# Designing a nanobody against holo-[acyl-carrier-protein] synthase

The target was holo-[acyl-carrier-protein] synthase from Dehalococcoides mccartyi, an enzyme that attaches phosphopantetheine to acyl carrier protein.

Target sequence: MLYTGTDIIEIRRIKAAQARWGKRFLNRIFTPAELSLCKDRLPSLAARFAAKEAVIKALSLPKNQSYSEIETLNLPDGQPSVNLYGQALAKAITLGIKQISVSLSHCREYAIAMVVAQD

Starting nanobody sequence: EVKLVESGGGLVQPGGSLRLSCAASGSISDFFVMGWYRQTPGKQRDLVADIMGYDDPDYGDSVKGRFTISRDNTKNTVYLQMNSLKPEDTAVYYCYGYLLLSGEYWGQGTQVTVSS

Computed backbone of the complex, before any changes:
């Protein structure tokens, strides 16, 4: 069975939230590893936010799902890779998910993520 | 259409308490932040309290220790418990919500008057 999710976000939405709430926003949405990887690059942060939303859709996670339990980092070759923790991980185990693949892209104004999970 | 509807305002004596409620109507994504601002005539809206998610509250300096904000996920509602009210708390209180994908939403406001 394939479970799919996609999400697109305006990069300016991430910029506005960061400007308004600063580290309070960043620390709630992103893991320390994601912040270390992306630093201040808004397109990279926005793509990882879109990846969290895409995973939520693919696994049918609840609307109040903690974003920090869905983490997108890079493999050594630079390929993005999703790690799950907590309730997101528990749901993936319940569904029998064996593999999650993610692809990220952005342009000047938008970031997008696509997720495919396979049991 | 997303709407925020406040209730619970009114007239109260100094030292009294009120509980404001704000219900979000419509089928909506989970608000990233919900909260309360207040405005007196001739001044800008000031933060009273907000809550990021369900467990990260923040308070304006003048209300810390007297006001408590909370959210009910099952009712899509934010609450403000206001204790030890003072005349300077008199204002119009506005419910506020922020959706990451679509931005800010504001209620119509509810009057709170603290007077003898």
């Amino acid at each position: 069975m394939l479970y799919t999710g996609t999400d697109i976000i305006e990069i300016r939405r991430i910029k506005a939230a960061q400007a308004r709430w600063g580290k309070r926003f960043l620390n709630r949405i992103f893991t320390p590893a994601e912040l270390s990887l992306c630093k201040d690059r808004l397109p990279s942060l926005a793509a990882r936010f879109a990846a969290k939303e895409a995973v939520i859709k693919a696994l049918s996670l609840p609307k109040n799902q903690s974003y920090s339990e869905i983490e997108t980092l890079n493999l050594p070759d630079g390929q993005p890779s999703v790690n799950l923790y907590g309730q997101a991980l528990a749901k993936a185990i319940t569904l029998g998910i064996k593999q999650i693949s993610v692809s990220l892209s952005h342009c000047r104004e938008y970031a997008i993520a696509m997720v495919v999970a396979q049991d | 259409e997303v709407k925020l509807v406040e209730s619970g305002g009114g007239l109260v004596q100094p030292g009294g308490s009120l509980r404001l409620s704000c219900a979000a109507s419509g089928s909506i994504s989970d608000f990233f932040v919900m909260g309360w601002y207040r405005q007196t005539p001739g001044k800008q809206r000031d933060l009273v309290a907000d809550i990021m998610g369900y467990d990260d509250p923040d308070y304006g300096d003048s209300v810390k220790g007297r006001f408590t904000i909370s959210r009910d996920n099952t009712k899509n509602t934010v609450y403000l418990q206001m204790n030890s009210l003072k005349p300077e708390d008199t204002a119009v209180y506005y419910c506020y919500g922020y959706l990451l994908l679509s931005g800010e939403y504001w209620g119509q406001g509810t009057q709170v008057t603290v007077s003898s």

The site centered on a helical surface where the target's R13, R20, R24 and R28 lay among its hydrophobic W21, F25, I29 and F49, bordered by a strand and a loop. Numbering is sequential along each chain and follows no antibody scheme. Every structure and effect on binding described here came from computation, not experiment. Each variant was compared with the parent sequence, the best design up to that point.

1. The first variant combined D to E at position 50 in CDR2 with Y to K at position 96 in CDR3. D50 had formed a salt bridge with target R24, while Y96 had packed and hydrogen-bonded against target R20. Predicted binding was essentially unchanged. E50 paired with R20 and hydrogen-bonded to target W21, but K96 found no lasting partner and binder E104 lost its bridge to R20. Gains and losses may have canceled.

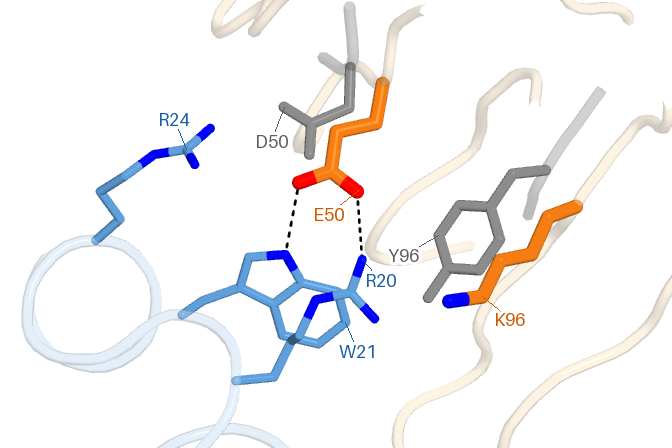
D to E at position 50 and Y to K at position 96 near target R20, W21 and R24, with old side chains gray, new ones orange and target residues blue. Dashes in these pictures mark polar contacts in a single prediction; the text goes by what most predictions agree on, which may be fewer bonds.

2. M to W at position 52 replaced a CDR2 residue nestled against target W21, R24, F25 and R28. The calculation showed no clear preference. Tryptophan kept those neighbors and added a backbone hydrogen bond with R28, though binder Y96 lost contact with target R20. Extra bulk seemed tolerable but unhelpful.

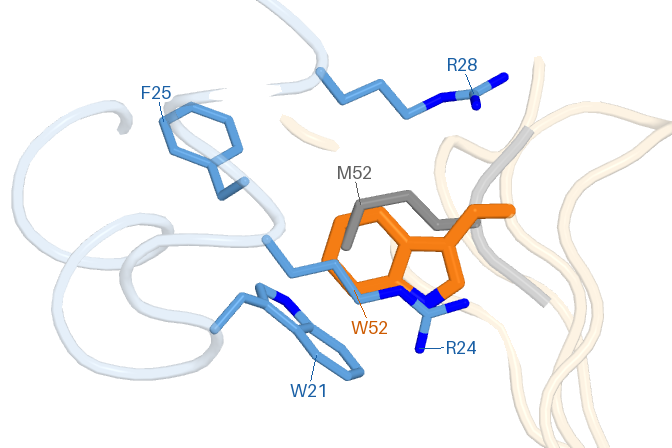
M to W at position 52, with target W21, R24, F25 and R28.

3. L to I at position 100 altered a CDR3 residue that had rested on target F49. This replacement was predicted to boost binding and entered the parent sequence. Isoleucine touched target F25 as well as F49, suggesting that branching nearer the backbone fitted this hydrophobic patch better.

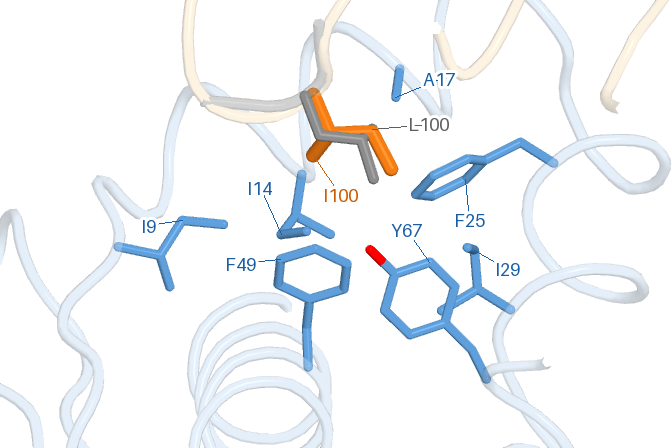
L to I at position 100, with target residues including F25, I29 and F49.

4. Y to E at position 54 changed a CDR2 residue that only grazed target R28 in this parent. Computed binding held level. Glutamate remained just as peripheral and formed no salt bridge, so an opposite charge merely in the vicinity apparently offered little.

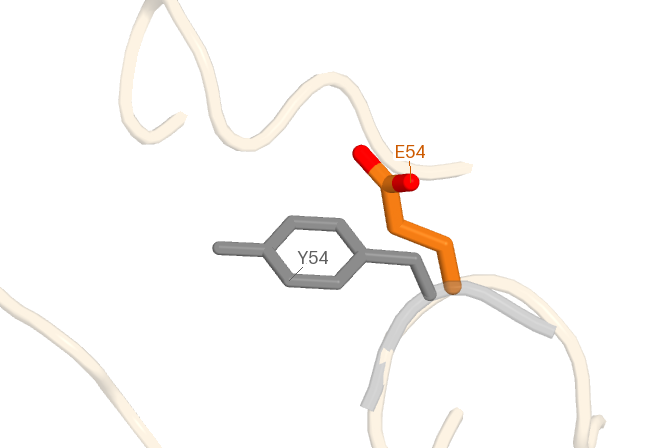
Y to E at position 54, with no target residue close enough to draw.

5. G to E at position 103 added an acidic side chain where CDR3 had brushed target R13. The calculation was indifferent, and E103 hardly reached the arginine. Binder I100 gained packing on target I29 and Y67, while binder L101 traded its backbone hydrogen bond with R13 for packing, perhaps an even exchange.

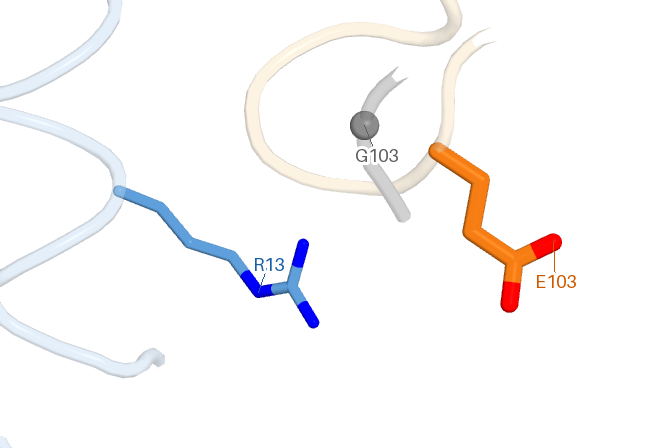
G to E at position 103, with target R13.

6. L to F at position 101 enlarged a CDR3 residue that had packed on target I9 and made a backbone hydrogen bond with target R13. Predicted binding stayed about the same. The ring kept both interactions and reached target D7, F49 and E53. A nonpolar ring may have gained little from approaching acidic groups.

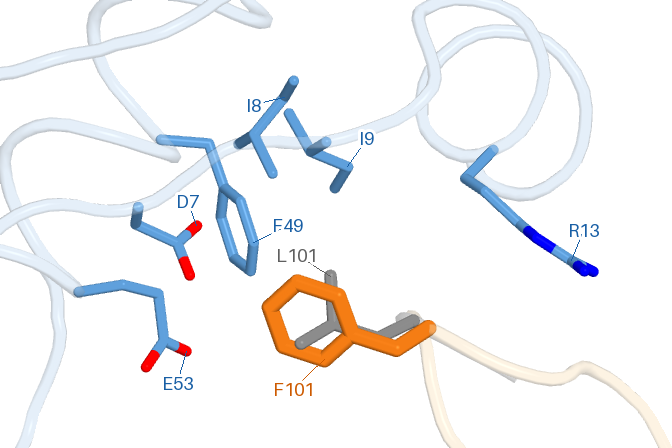
L to F at position 101, with target D7, I8, I9, R13, F49 and E53.

7. Two CDR3 replacements came together, Y to R at position 98 and E to A at position 104. Y98 had lain against target W21, and E104 had paired with target R20. Computed binding went down sharply. R98 still touched W21, but A104 made no persistent contact and binder Y96 lost its hydrogen bond to R20. Losing a ring and a salt bridge while adding positive charge near arginines could all have contributed.

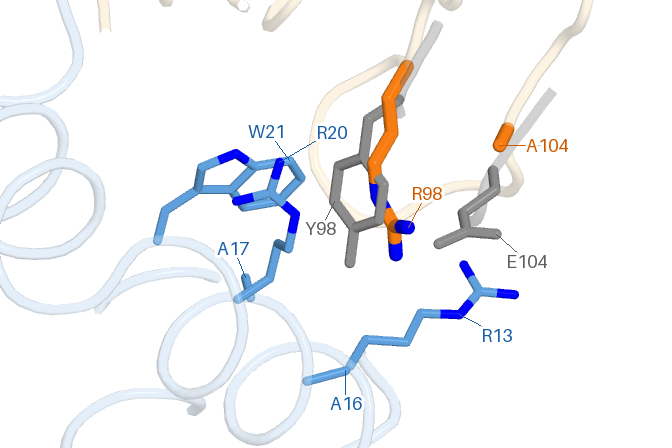
Y to R at position 98 and E to A at position 104, with target R13, A16, A17, R20 and W21.

8. D to W at position 55 replaced the CDR2 aspartate that had formed a salt bridge with target R28. The variant was predicted to destabilize the complex. Tryptophan settled on no target residue, so the likely cost was a charge pair given up without packing in return.

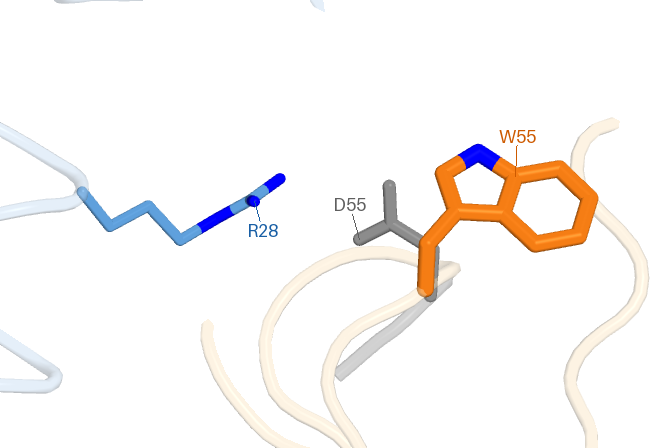
D to W at position 55, with target R28.

9. Y to A at position 98 removed the ring lying against target W21. Predicted binding was weaker. Alanine still touched W21, but the hydrogen bond from binder framework Y37 to target R20 disappeared, as did packing of binder M52 on target F25. A methyl group probably filled too little of the space.

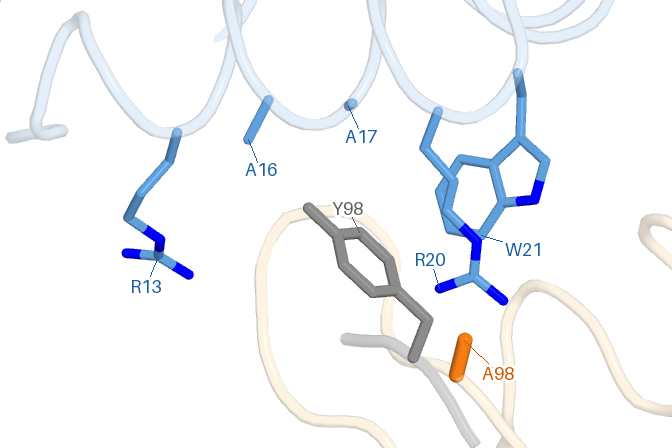
Y to A at position 98, with target R13, A16, A17, R20 and W21.

10. Y to F at position 98 was paired with L to K at position 101. The old side chains had packed on target W21 and I9, respectively. The calculation favored this variant, and both replacements were carried forward. F98 touched target A17 as well as W21. K101 retained the I9 packing and the backbone hydrogen bond with target R13, and also reached target F49, hydrogen-bonded to the backbone of target I8 and formed a salt bridge with target D7, despite lying near target K57. Lysine's hydrocarbon stem and charged tip plausibly suited this mixed surface, but neither replacement was tested alone.

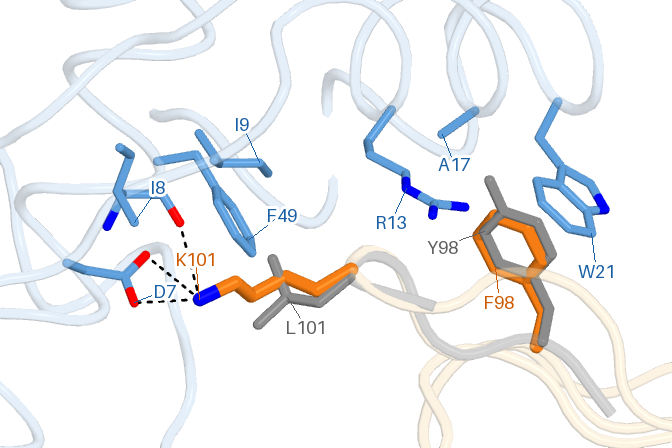
Y to F at position 98 and L to K at position 101, with target D7, I8, I9, R13, A17, W21 and F49.

11. D to K at position 58 reversed the charge of a CDR2 residue in marginal contact with target R24. Computed binding went up, and K58 joined the parent sequence. Lysine packed against R24, bringing like charges together, while binder M52 lost contact with target F25. The new packing may have helped, but the contacts did not readily explain the gain.

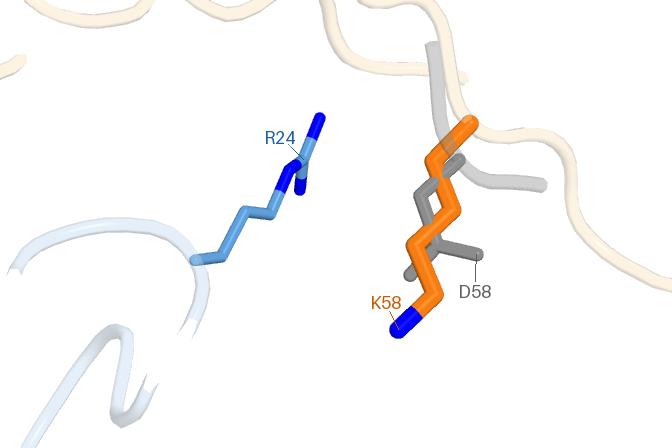
D to K at position 58, with target R24.

12. F to V at position 98 shrank the side chain covering target A17 and W21. This was predicted to diminish binding. Valine kept only W21, and binder Y96 lost its own packing on that tryptophan. As with alanine, a small nonpolar group seemed a poor substitute for a ring.

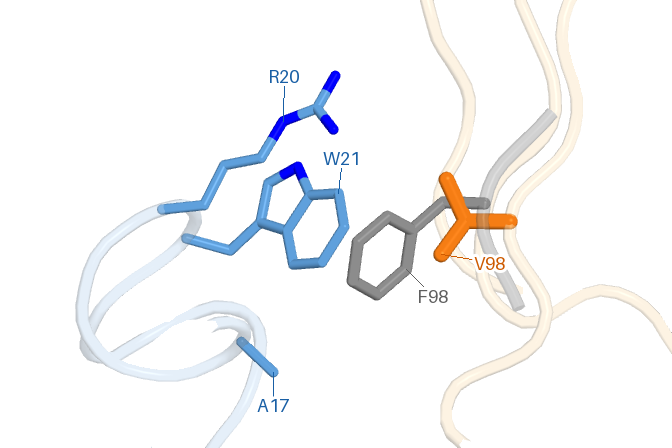
F to V at position 98, with target A17, R20 and W21.

13. S to N at position 27 changed a CDR1 residue that had skimmed target K63. Computed binding scarcely moved. Asparagine had no regular partner, consistent with a position at the fringe of the interface.

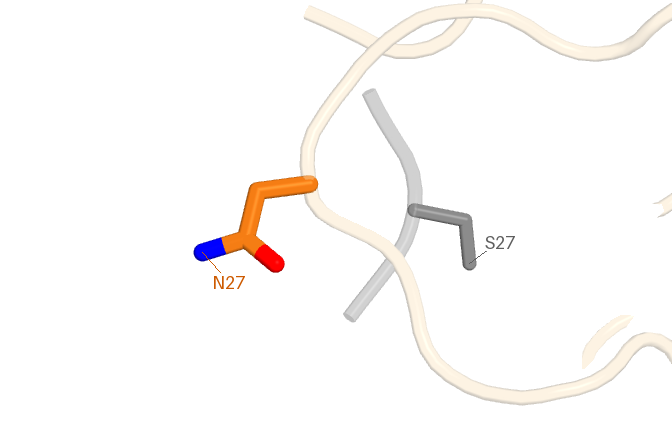
S to N at position 27, with the old binder laid onto the new pose and no target residue close enough to draw.

14. E to K at position 104 reversed the charge that had paired with target R20. The calculation disfavored it. K104 lay near R20, presumably turning attraction into repulsion. Unlike the reversal at position 58, this one broke an established salt bridge.

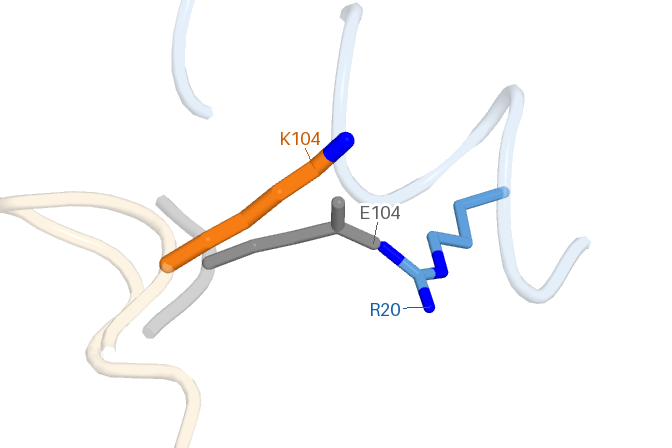
E to K at position 104, with target R20.

15. M to D at position 52 was combined with G to E at position 103. M52 had packed on target W21, R24 and R28, and G103 had lightly touched target R13. Predicted binding was much weaker. D52 formed salt bridges with R24 and R28, but binder D55 and D56 lost theirs, and the position's packing on W21 vanished. E103 remained peripheral and had been neutral in an earlier parent, so suspicion fell on D52, which probably sacrificed hydrophobic contact only to compete with neighboring acids.

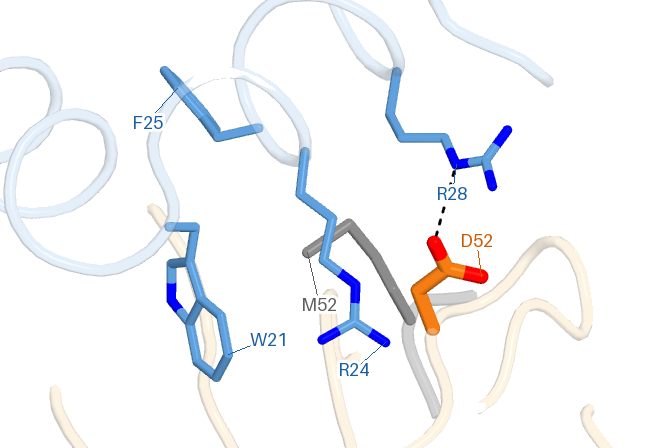
M to D at position 52, with target W21, R24, F25 and R28.

16. I to T at position 28 altered a CDR1 residue barely in reach of target K63. It was predicted to leave binding much as it was. Threonine stayed equally remote, and although binder D30 gained contact with target N64, this edge seemed to contribute little.

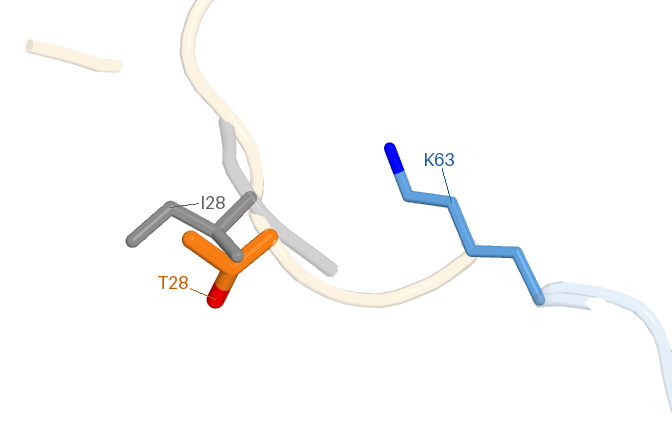
I to T at position 28, with target K63.

The best design was variant 11, carrying K58, F98, I100 and K101. Its predicted binding was far stronger than that of the starting nanobody, and its interface was modelled with confidence.

Final sequence: EVKLVESGGGLVQPGGSLRLSCAASGSISDFFVMGWYRQTPGKQRDLVADIMGYDDPKYGDSVKGRFTISRDNTKNTVYLQMNSLKPEDTAVYYCYGFLIKSGEYWGQGTQVTVSS

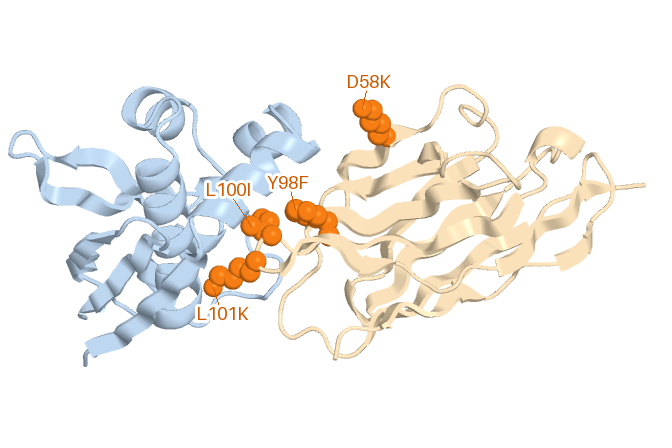
The whole final complex, with the target pale blue, the binder pale orange and side chains that differ from the start as orange spheres.

Overall, the predictions favored a hydrophobic center flanked by well-placed charges. Over target A17, W21, F25, I29 and F49, they preferred an aromatic ring at binder position 98, isoleucine at 100 and a large nonpolar residue at 52, alongside the untested F32 and V33. Around that center, they supported acids at binder positions 55 and 104, facing target R28 and R20, while binder D50 and D56 paired with target R24. Lysine was favored at 58, for unclear reasons, and at 101, facing target D7, when accompanied by F98.

The calculations argued against small side chains at 98, an acid at 52, and giving up the salt bridges at 55 or 104. Replacements at the peripheral binder positions 27, 28, 54 and 103 offered no predicted advantage.